# Reading a minibinder interface with a DUF427 protein

The target was a DUF427 domain-containing protein from Rotaria socialis, and the binder was an 88-residue helical miniprotein.

Target sequence: MTKTAIWNGQILAESDKTVVVENNHYFPADSIKKEFFQDSNTHTTCGWKGVASYYTIVVDGKENKDAAWYYPNTKEAANNIKGYIAFWKGVKIQ

Starting design: QQQQQALQAAAAAAGGQLTEATIMEILRQQMREIYREEGQRQGQGAQAAQNLGQNPELDRRAREKLPPDEHALLEKVLREERRRQRAQ

Modelled complex:
């Protein structure tokens, strides 16, 4: 089933190969529209997945700080989502 | 840290799947570490880590140190800890 991530009227990611973990849709890294993503220095840690890195989403000059997260270096139990991107802060998954 | 590695190693031996109970225990240990660190900055020391769910400010700060995919489990852990302490 194809999933899309949408914010502020723009599709941020689209894929039929998302993985669902803990009720979050994780999108393959090659499925995002990179022009809407800016690097962030925010990091948090999940004890079993590893250190999460973040993107700030920018669409039409509006910012949604840290609205996407991903695990670039996963612990073993989360290797299936290494580099995949998930969304929060009002990003709609359809 | 050593306990979290042991839990992940046990999951790998069981076919690579972590149970919710194992994930919640990993989260509990991480919460205790966060409480210990933040409680020391607030002058409460290591004792704050023994009473998860009893300090709303520490609960909020701990949520900020966790990625969003752990927030639902955190709420479940805090509810269970508060319930346990009411039964005392």
């Amino acid at each position: 089933m194809t999933k899309t991530a949408i914010w502020n009227g723009q599709i941020l990611a689209e894929s039929d190969k998302t993985v669902v973990v803990e009720n979050n849709h994780y999108f393959p890294a090659d499925s995002i529209k990179k022009e809407f993503f800016q690097d962030s220095n925010t990091h948090t840690t999940c004890g079993w997945k590893g250190v999460a890195s973040y993107y700030t989403i920018v669409v039409d000059g509006k910012e949604n700080k840290d609205a996407a997260w991903y695990y670039p270096n996963t612990k073993e139990a989360a290797n299936n989502i290494k580099g995949y991107i998930a969304f929060w802060k009002g990003v709609k998954i359809q | 840290q050593q306990q979290q590695q042991a839990l992940q190693a046990a999951a790998a031996a069981a076919g690579g799947q972590l149970t919710e109970a194992t994930i919640m225990e990993i989260l509990r240990q991480q919460m205790r570490e966060i409480y210990r660190e933040e409680g020391q900055r607030q002058g409460q020391g290591a004792q704050a880590a023994q009473n998860l769910g009893q300090n709303p400010e520490l609960d909020r700060r701990a949520r900020e140190k966790l990625p969003p995919d752990e927030h639902a489990l955190l709420e479940k852990v805090l509810r269970e800890e508060r319930r346990r302490q009411r039964a005392q």

All structures and outcomes here were computed, with binding judged from predicted interfaces and never measured.

The binder met the target around the turn into helix 4. Its P67 lay against target T44, T45, C46 and A52, and its P68 against Y54, W69 and W88. Binder D69 hydrogen-bonded to target Y26, W69 and Y71, while both D69 and E70 formed salt bridges with target K49, close to the acidic E22. Further along, binder L18, I23 and I26 covered the target's G47–W48 loop.

## 1. I23E + E64L + E70R + L73E

This variant was predicted to bind far more weakly than the starting design, and no reliable complex emerged. E70R put a positive charge where glutamate had paired with target K49. I23E replaced a hydrophobic contact with target W48, and L73E added an acid near target E22. Any of these could have hurt.

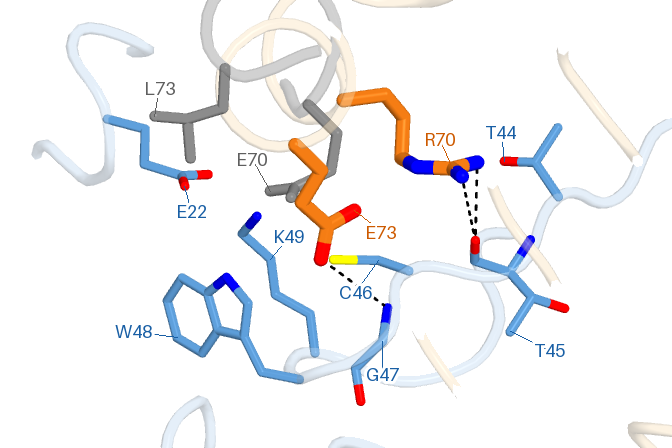
E70R and L73E near target E22, W48 and K49, with old side chains gray, new ones orange and target residues blue. Here and below, any dashes link polar atoms that lie close in one sampled model; the text goes by what most predictions agree on, which may be fewer bonds.

## 2. I23M + K65D + P67R + P68D

These mutations were computed to be highly unfavorable for binding, leaving the binder without a dependable placement. Both prolines had fitted against uncharged target surfaces, including the rings of Y54 and W88. Burying charges there is probably costly, though the other two mutations may have contributed.

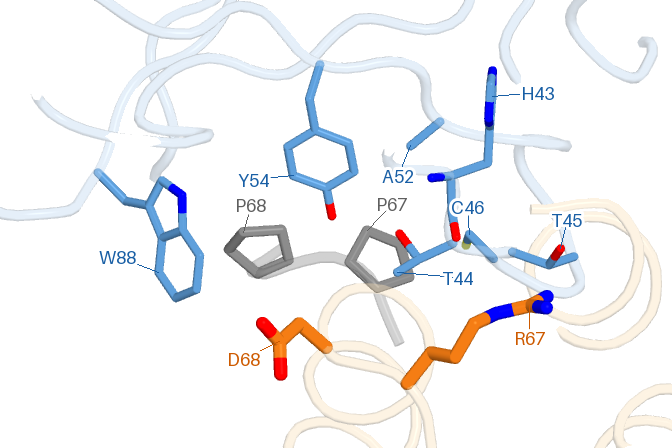
P67R and P68D, laid onto the earlier design's pose, near target T44, C46, Y54 and W88.

## 3. P67L + P68L

The predicted effect of P67L + P68L was much weaker binding, with no trustworthy docked structure. Leucine kept both positions hydrophobic, so that property alone seemed insufficient. Proline is compact and restricts the backbone, and the pair may have shaped the turn that presented binder D69.

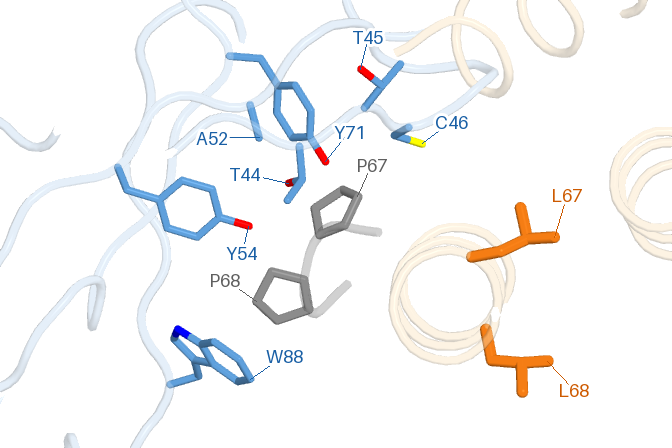
P67L and P68L, laid onto the earlier design's pose, near target C46, A52, Y54 and W88.

## 4. P67I + D69E

Modelled binding after P67I + D69E was far weaker, and the binder's position became uncertain. Glutamate kept the charge that had paired with target K49, but its extra methylene may have overshot the hydrogen bonds to Y26, W69 and Y71. Losing the proline was an equally plausible cause.

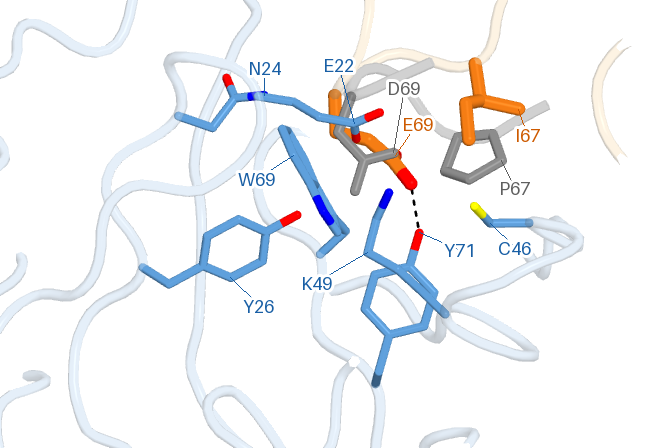
D69E and P67I near target Y26, C46, K49, W69 and Y71.

## 5. A10Q + I23R

Set against the starting design, A10Q + I23R was a stronger predicted binder. In helix 2, R23 kept the isoleucine's contact with target W48 and added a salt bridge to E22. Arginine suits such a spot because its long stem can rest on a ring while its tip reaches an acid. Position 10 had no lasting target contact, making I23R the likelier contributor, though it was not tested alone. This variant became the current lead.

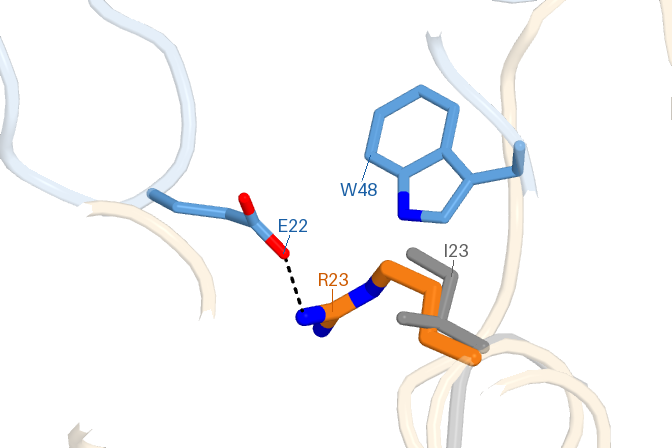
I23R beside target E22 and W48.

## 6. Q17N + T22L + A46P + Q85H

Taken together, these mutations appeared to favor binding in the predictions. None of the four binder positions touched the target consistently, before or after, so the contacts did not explain the gain. All four were carried forward into the current lead.

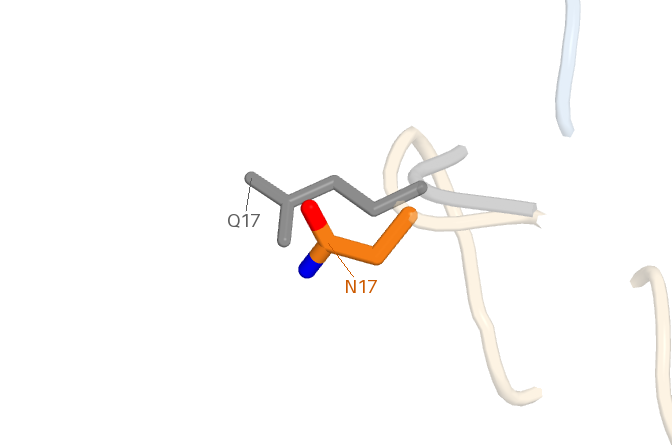
Q17N, with no target residue close enough to be drawn.

## 7. I26V + E70D

The I26V + E70D variant was predicted to bind more weakly than the current lead. Binder V26 still met target G47 and now touched W48 too. Binder D70, like the glutamate, lay against target C46 and near the negative E22. Shortening both side chains may have loosened the fit, but no lost contact accounted for the decline.

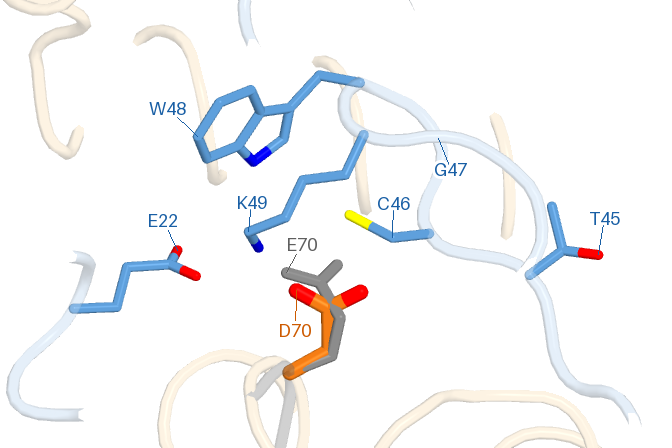
E70D near target E22, C46, W48 and K49.

## 8. K65H + P67N

K65H + P67N was strongly unfavorable for computed binding. Binder H65 lost the backbone hydrogen bond to target T45. Binder N67 left the T44–C46 stretch to hydrogen-bond with target Y54 and Y71 and touch W69.

Although binder I26 gained contact with target W48, binder D69 lost its hydrogen bond to W69, Q8 lost one to K75, and H71 left W88. The new polar contacts apparently could not pay for a disturbed interface.

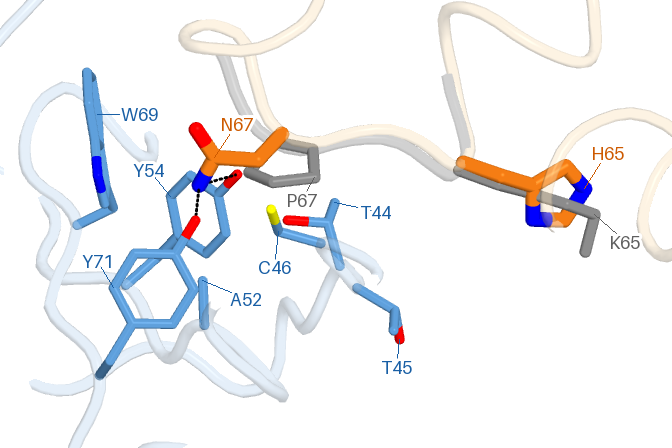
P67N and K65H near target T44, T45, Y54, W69 and Y71.

## 9. G15K + D69S

The likely effect of G15K + D69S, as modelled, was much weaker binding, with no convincing complex. Binder G15 had only grazed target A77, whereas D69 had tied together target Y26, K49, W69 and Y71. Serine is shorter and cannot form a salt bridge, making it the stronger suspect, although replacing a loop glycine can also strain a backbone.

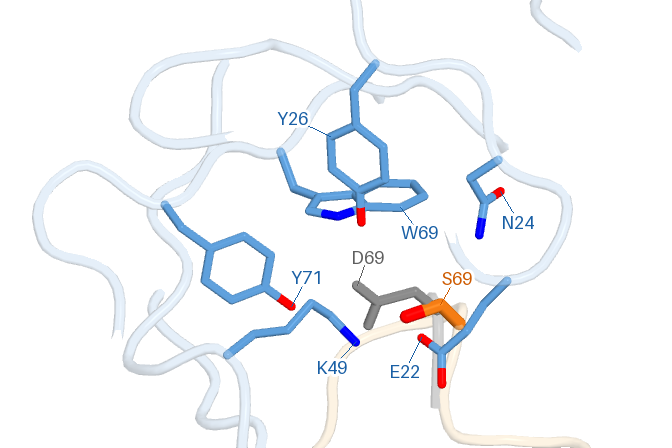
D69S near target Y26, K49, W69 and Y71.

## 10. I26A + E64P + L66F + P68Y

Predicted binding after these mutations was far weaker, and docking was unreliable. Tyrosine may have been too large for P68's place among target Y54, W69 and W88. Alanine also shrank the side chain covering target G47, and a proline at binder position 64 could have distorted helix 3.

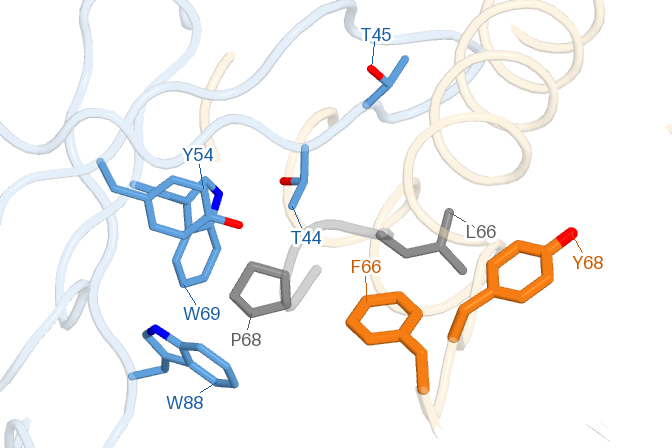
P68Y and L66F, laid onto the earlier design's pose, near target T44, Y54, W69 and W88.

## 11. A11L + Q30Y + P68D + D69V

Against the current lead, this variant was a much weaker predicted binder, with no well-defined placement. Valine could not supply D69's charge or side-chain hydrogen bonds, and P68D brought an acid to an aromatic patch. Q30Y also removed the amide that had bonded to the backbone of target T45 and G47.

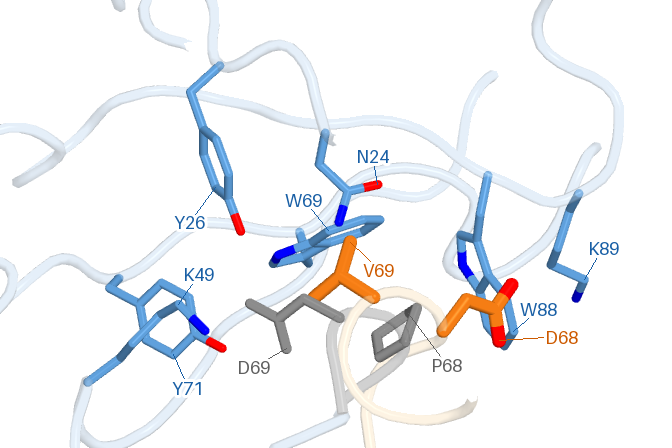
D69V and P68D, laid onto the earlier design's pose, near target Y26, K49, W69 and W88.

## 12. L18I + E70Q

As a pair, L18I + E70Q appeared to favor modelled binding. Binder I18 rested on target W48 as leucine had. Binder Q70 kept its contact with C46 and turned a like-charge encounter with target E22 into a hydrogen bond. Glutamate's original salt bridge to K49 was already absent in the current lead, so neutralizing it probably cost little. That is a plausible explanation, though L18I may have helped. Both mutations joined the current lead.

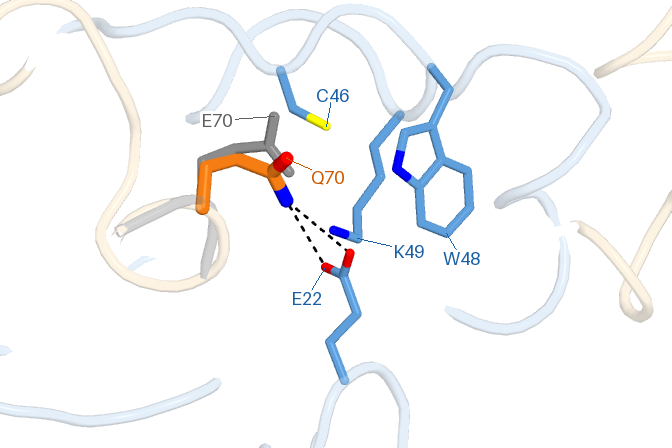
E70Q near target E22, C46, W48 and K49.

## 13. Q8W + A12Y

The Q8W + A12Y variant was computed to be a weaker binder than the current lead. In helix 1, Q8 had been hydrogen-bonding to target K75 and the backbone of G47. Tryptophan touched G47 but made neither bond, while binder Y12 simply kept alanine's contact with target E76. Extra bulk seemed a poor trade at this polar edge.

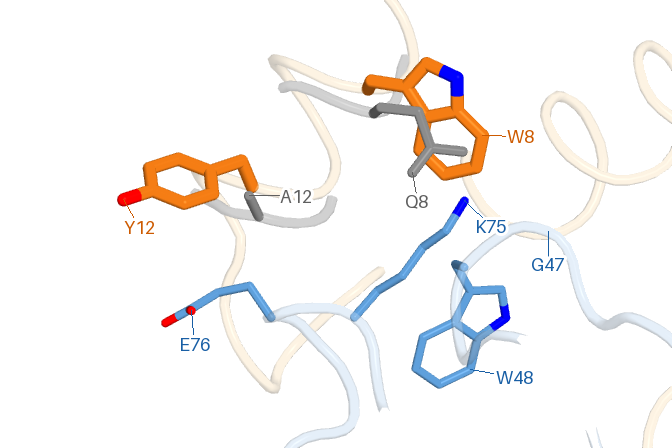
Q8W and A12Y near target G47, W48, K75 and E76.

## 14. E64T + P67D

E64T + P67D was predicted to be very unfavorable for binding. Binder position 64 still only brushed target T44. Binder D67 gave up the proline's contacts to engage target K49 and Y71, both partners of binder D69. In turn, D69 lost its hydrogen bonds to W69 and Y71 and pressed against E22, and binder Q8 lost its bond to K75. The neighboring aspartates may have been competing for one site.

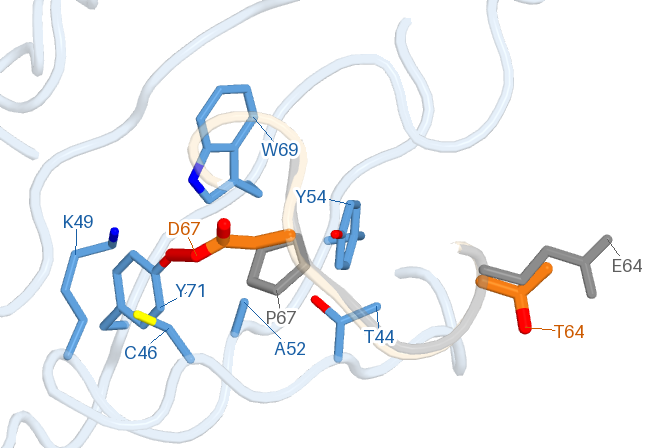
P67D and E64T near target T44, K49, W69 and Y71.

## 15. K65Y + L66F

The expected effect of K65Y + L66F was binding neither stronger nor weaker, so the current lead stayed. Binder Y65 lost the backbone hydrogen bond to target T45, suggesting that this bond was dispensable. Binder F66, like leucine, only skimmed target T44, T45 and Y54.

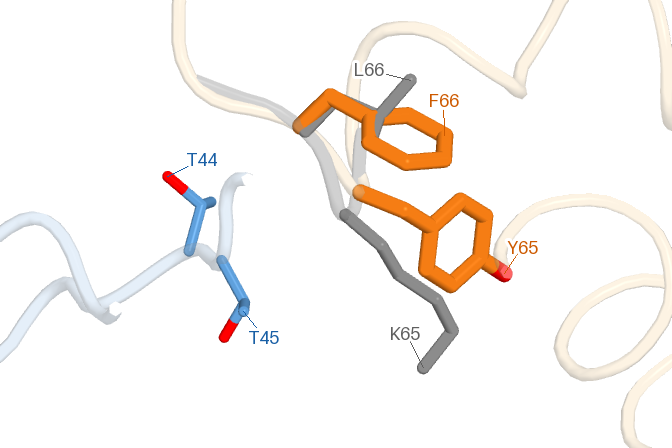
L66F and K65Y near target T44 and T45.

## 16. A12W + Q70L

Computed binding after A12W + Q70L was weaker. Binder W12 gained no partner beyond target E76. Leucine at position 70 touched target C46 and W48 but could not hydrogen-bond to E22. Binder L73 gained contact with W48 and D69 with Y71, yet the hydrogen bonds from D69 to target W69 and from K65 to T45 disappeared. The added nonpolar contact apparently did not compensate.

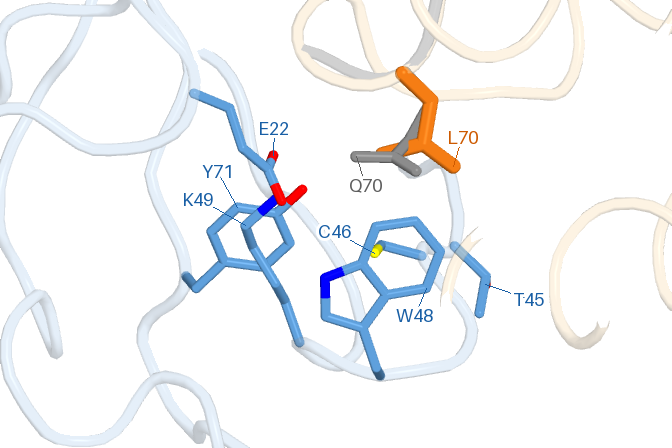
Q70L near target E22, C46, W48 and K49.

## 17. G15N + I18M + R23I + P67Q

Set against the current lead, this variant was predicted to bind far more weakly, and no credible complex formed. R23I removed the salt bridge to target E22, but the starting design had docked with isoleucine there. Suspicion therefore fell more on P67Q, in line with earlier replacements of that proline, though the two other mutations could not be excluded.

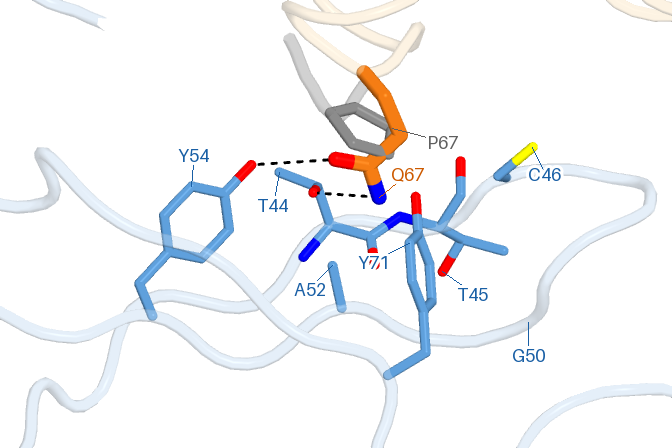
P67Q near target T44, T45, C46, A52 and Y54.

## 18. G16A + L66R

Together, G16A + L66R appeared to disfavor binding sharply in the predictions. Binder A16 made only glancing contact with target A77 and N80. Binder R66 lost leucine's light touch on target Y54, and D69 lost its hydrogen bond to W69. These small changes hardly explained so large a drop. Position 66 may need to be hydrophobic to support the turn, or the loop may need its glycine.

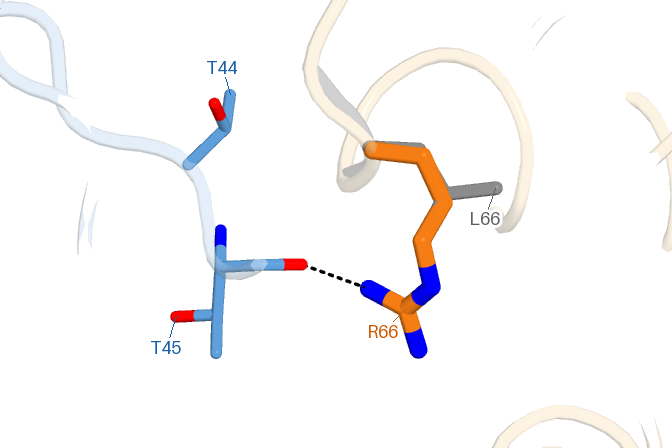
L66R near target T44 and T45.

## 19. L66F + H71L

The L66F + H71L variant was essentially no different from the current lead in predicted binding, and was not kept. Binder F66 again stayed at the fringe, and L71 lay against target W88 as histidine had. That contact seemed to need neither a ring nor a polar group.

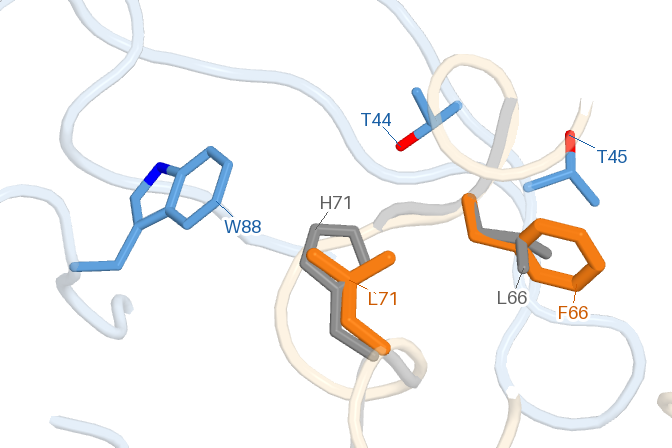
L66F and H71L near target T44, T45 and W88.

## The final design

The best design was variant 12, which carried A10Q + Q17N + L18I + T22L + I23R + A46P + E70Q + Q85H. It was predicted to bind far better than the start, with a confidently modelled interface.

Final sequence: QQQQQALQAQAAAAGGNITEALRMEILRQQMREIYREEGQRQGQGPQAAQNLGQNPELDRRAREKLPPDQHALLEKVLREERRRHRAQ

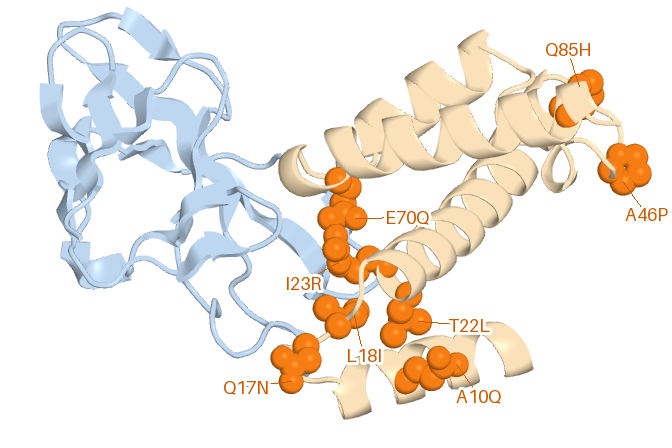
The final complex, with the target pale blue, the binder pale orange and side chains that differ from the start as orange spheres.

## What this target wants

The predictions favored keeping binder P67, P68 and D69: compact prolines against the target's T44–C46 stretch and aromatic patch, then a short acid reaching target Y26, K49, W69 and Y71. Every variant that altered this motif fared far worse, although none changed just one residue.

Near target E22, they favored complementary partners: arginine at binder position 23, which also covered W48, and a neutral amide at 70. The preferred design also had aliphatic side chains at 18 and 26 over the G47–W48 loop, and glutamines at 8 and 30 bonding to the target backbone.

Binder positions 65, 66 and 71 tolerated tyrosine, phenylalanine and leucine, respectively, without predicted gain. The models argued against extra acids near target E22, charges in place of the prolines, large aromatics at binder positions 8 and 12, and new contacts made at the expense of D69's hydrogen bonds.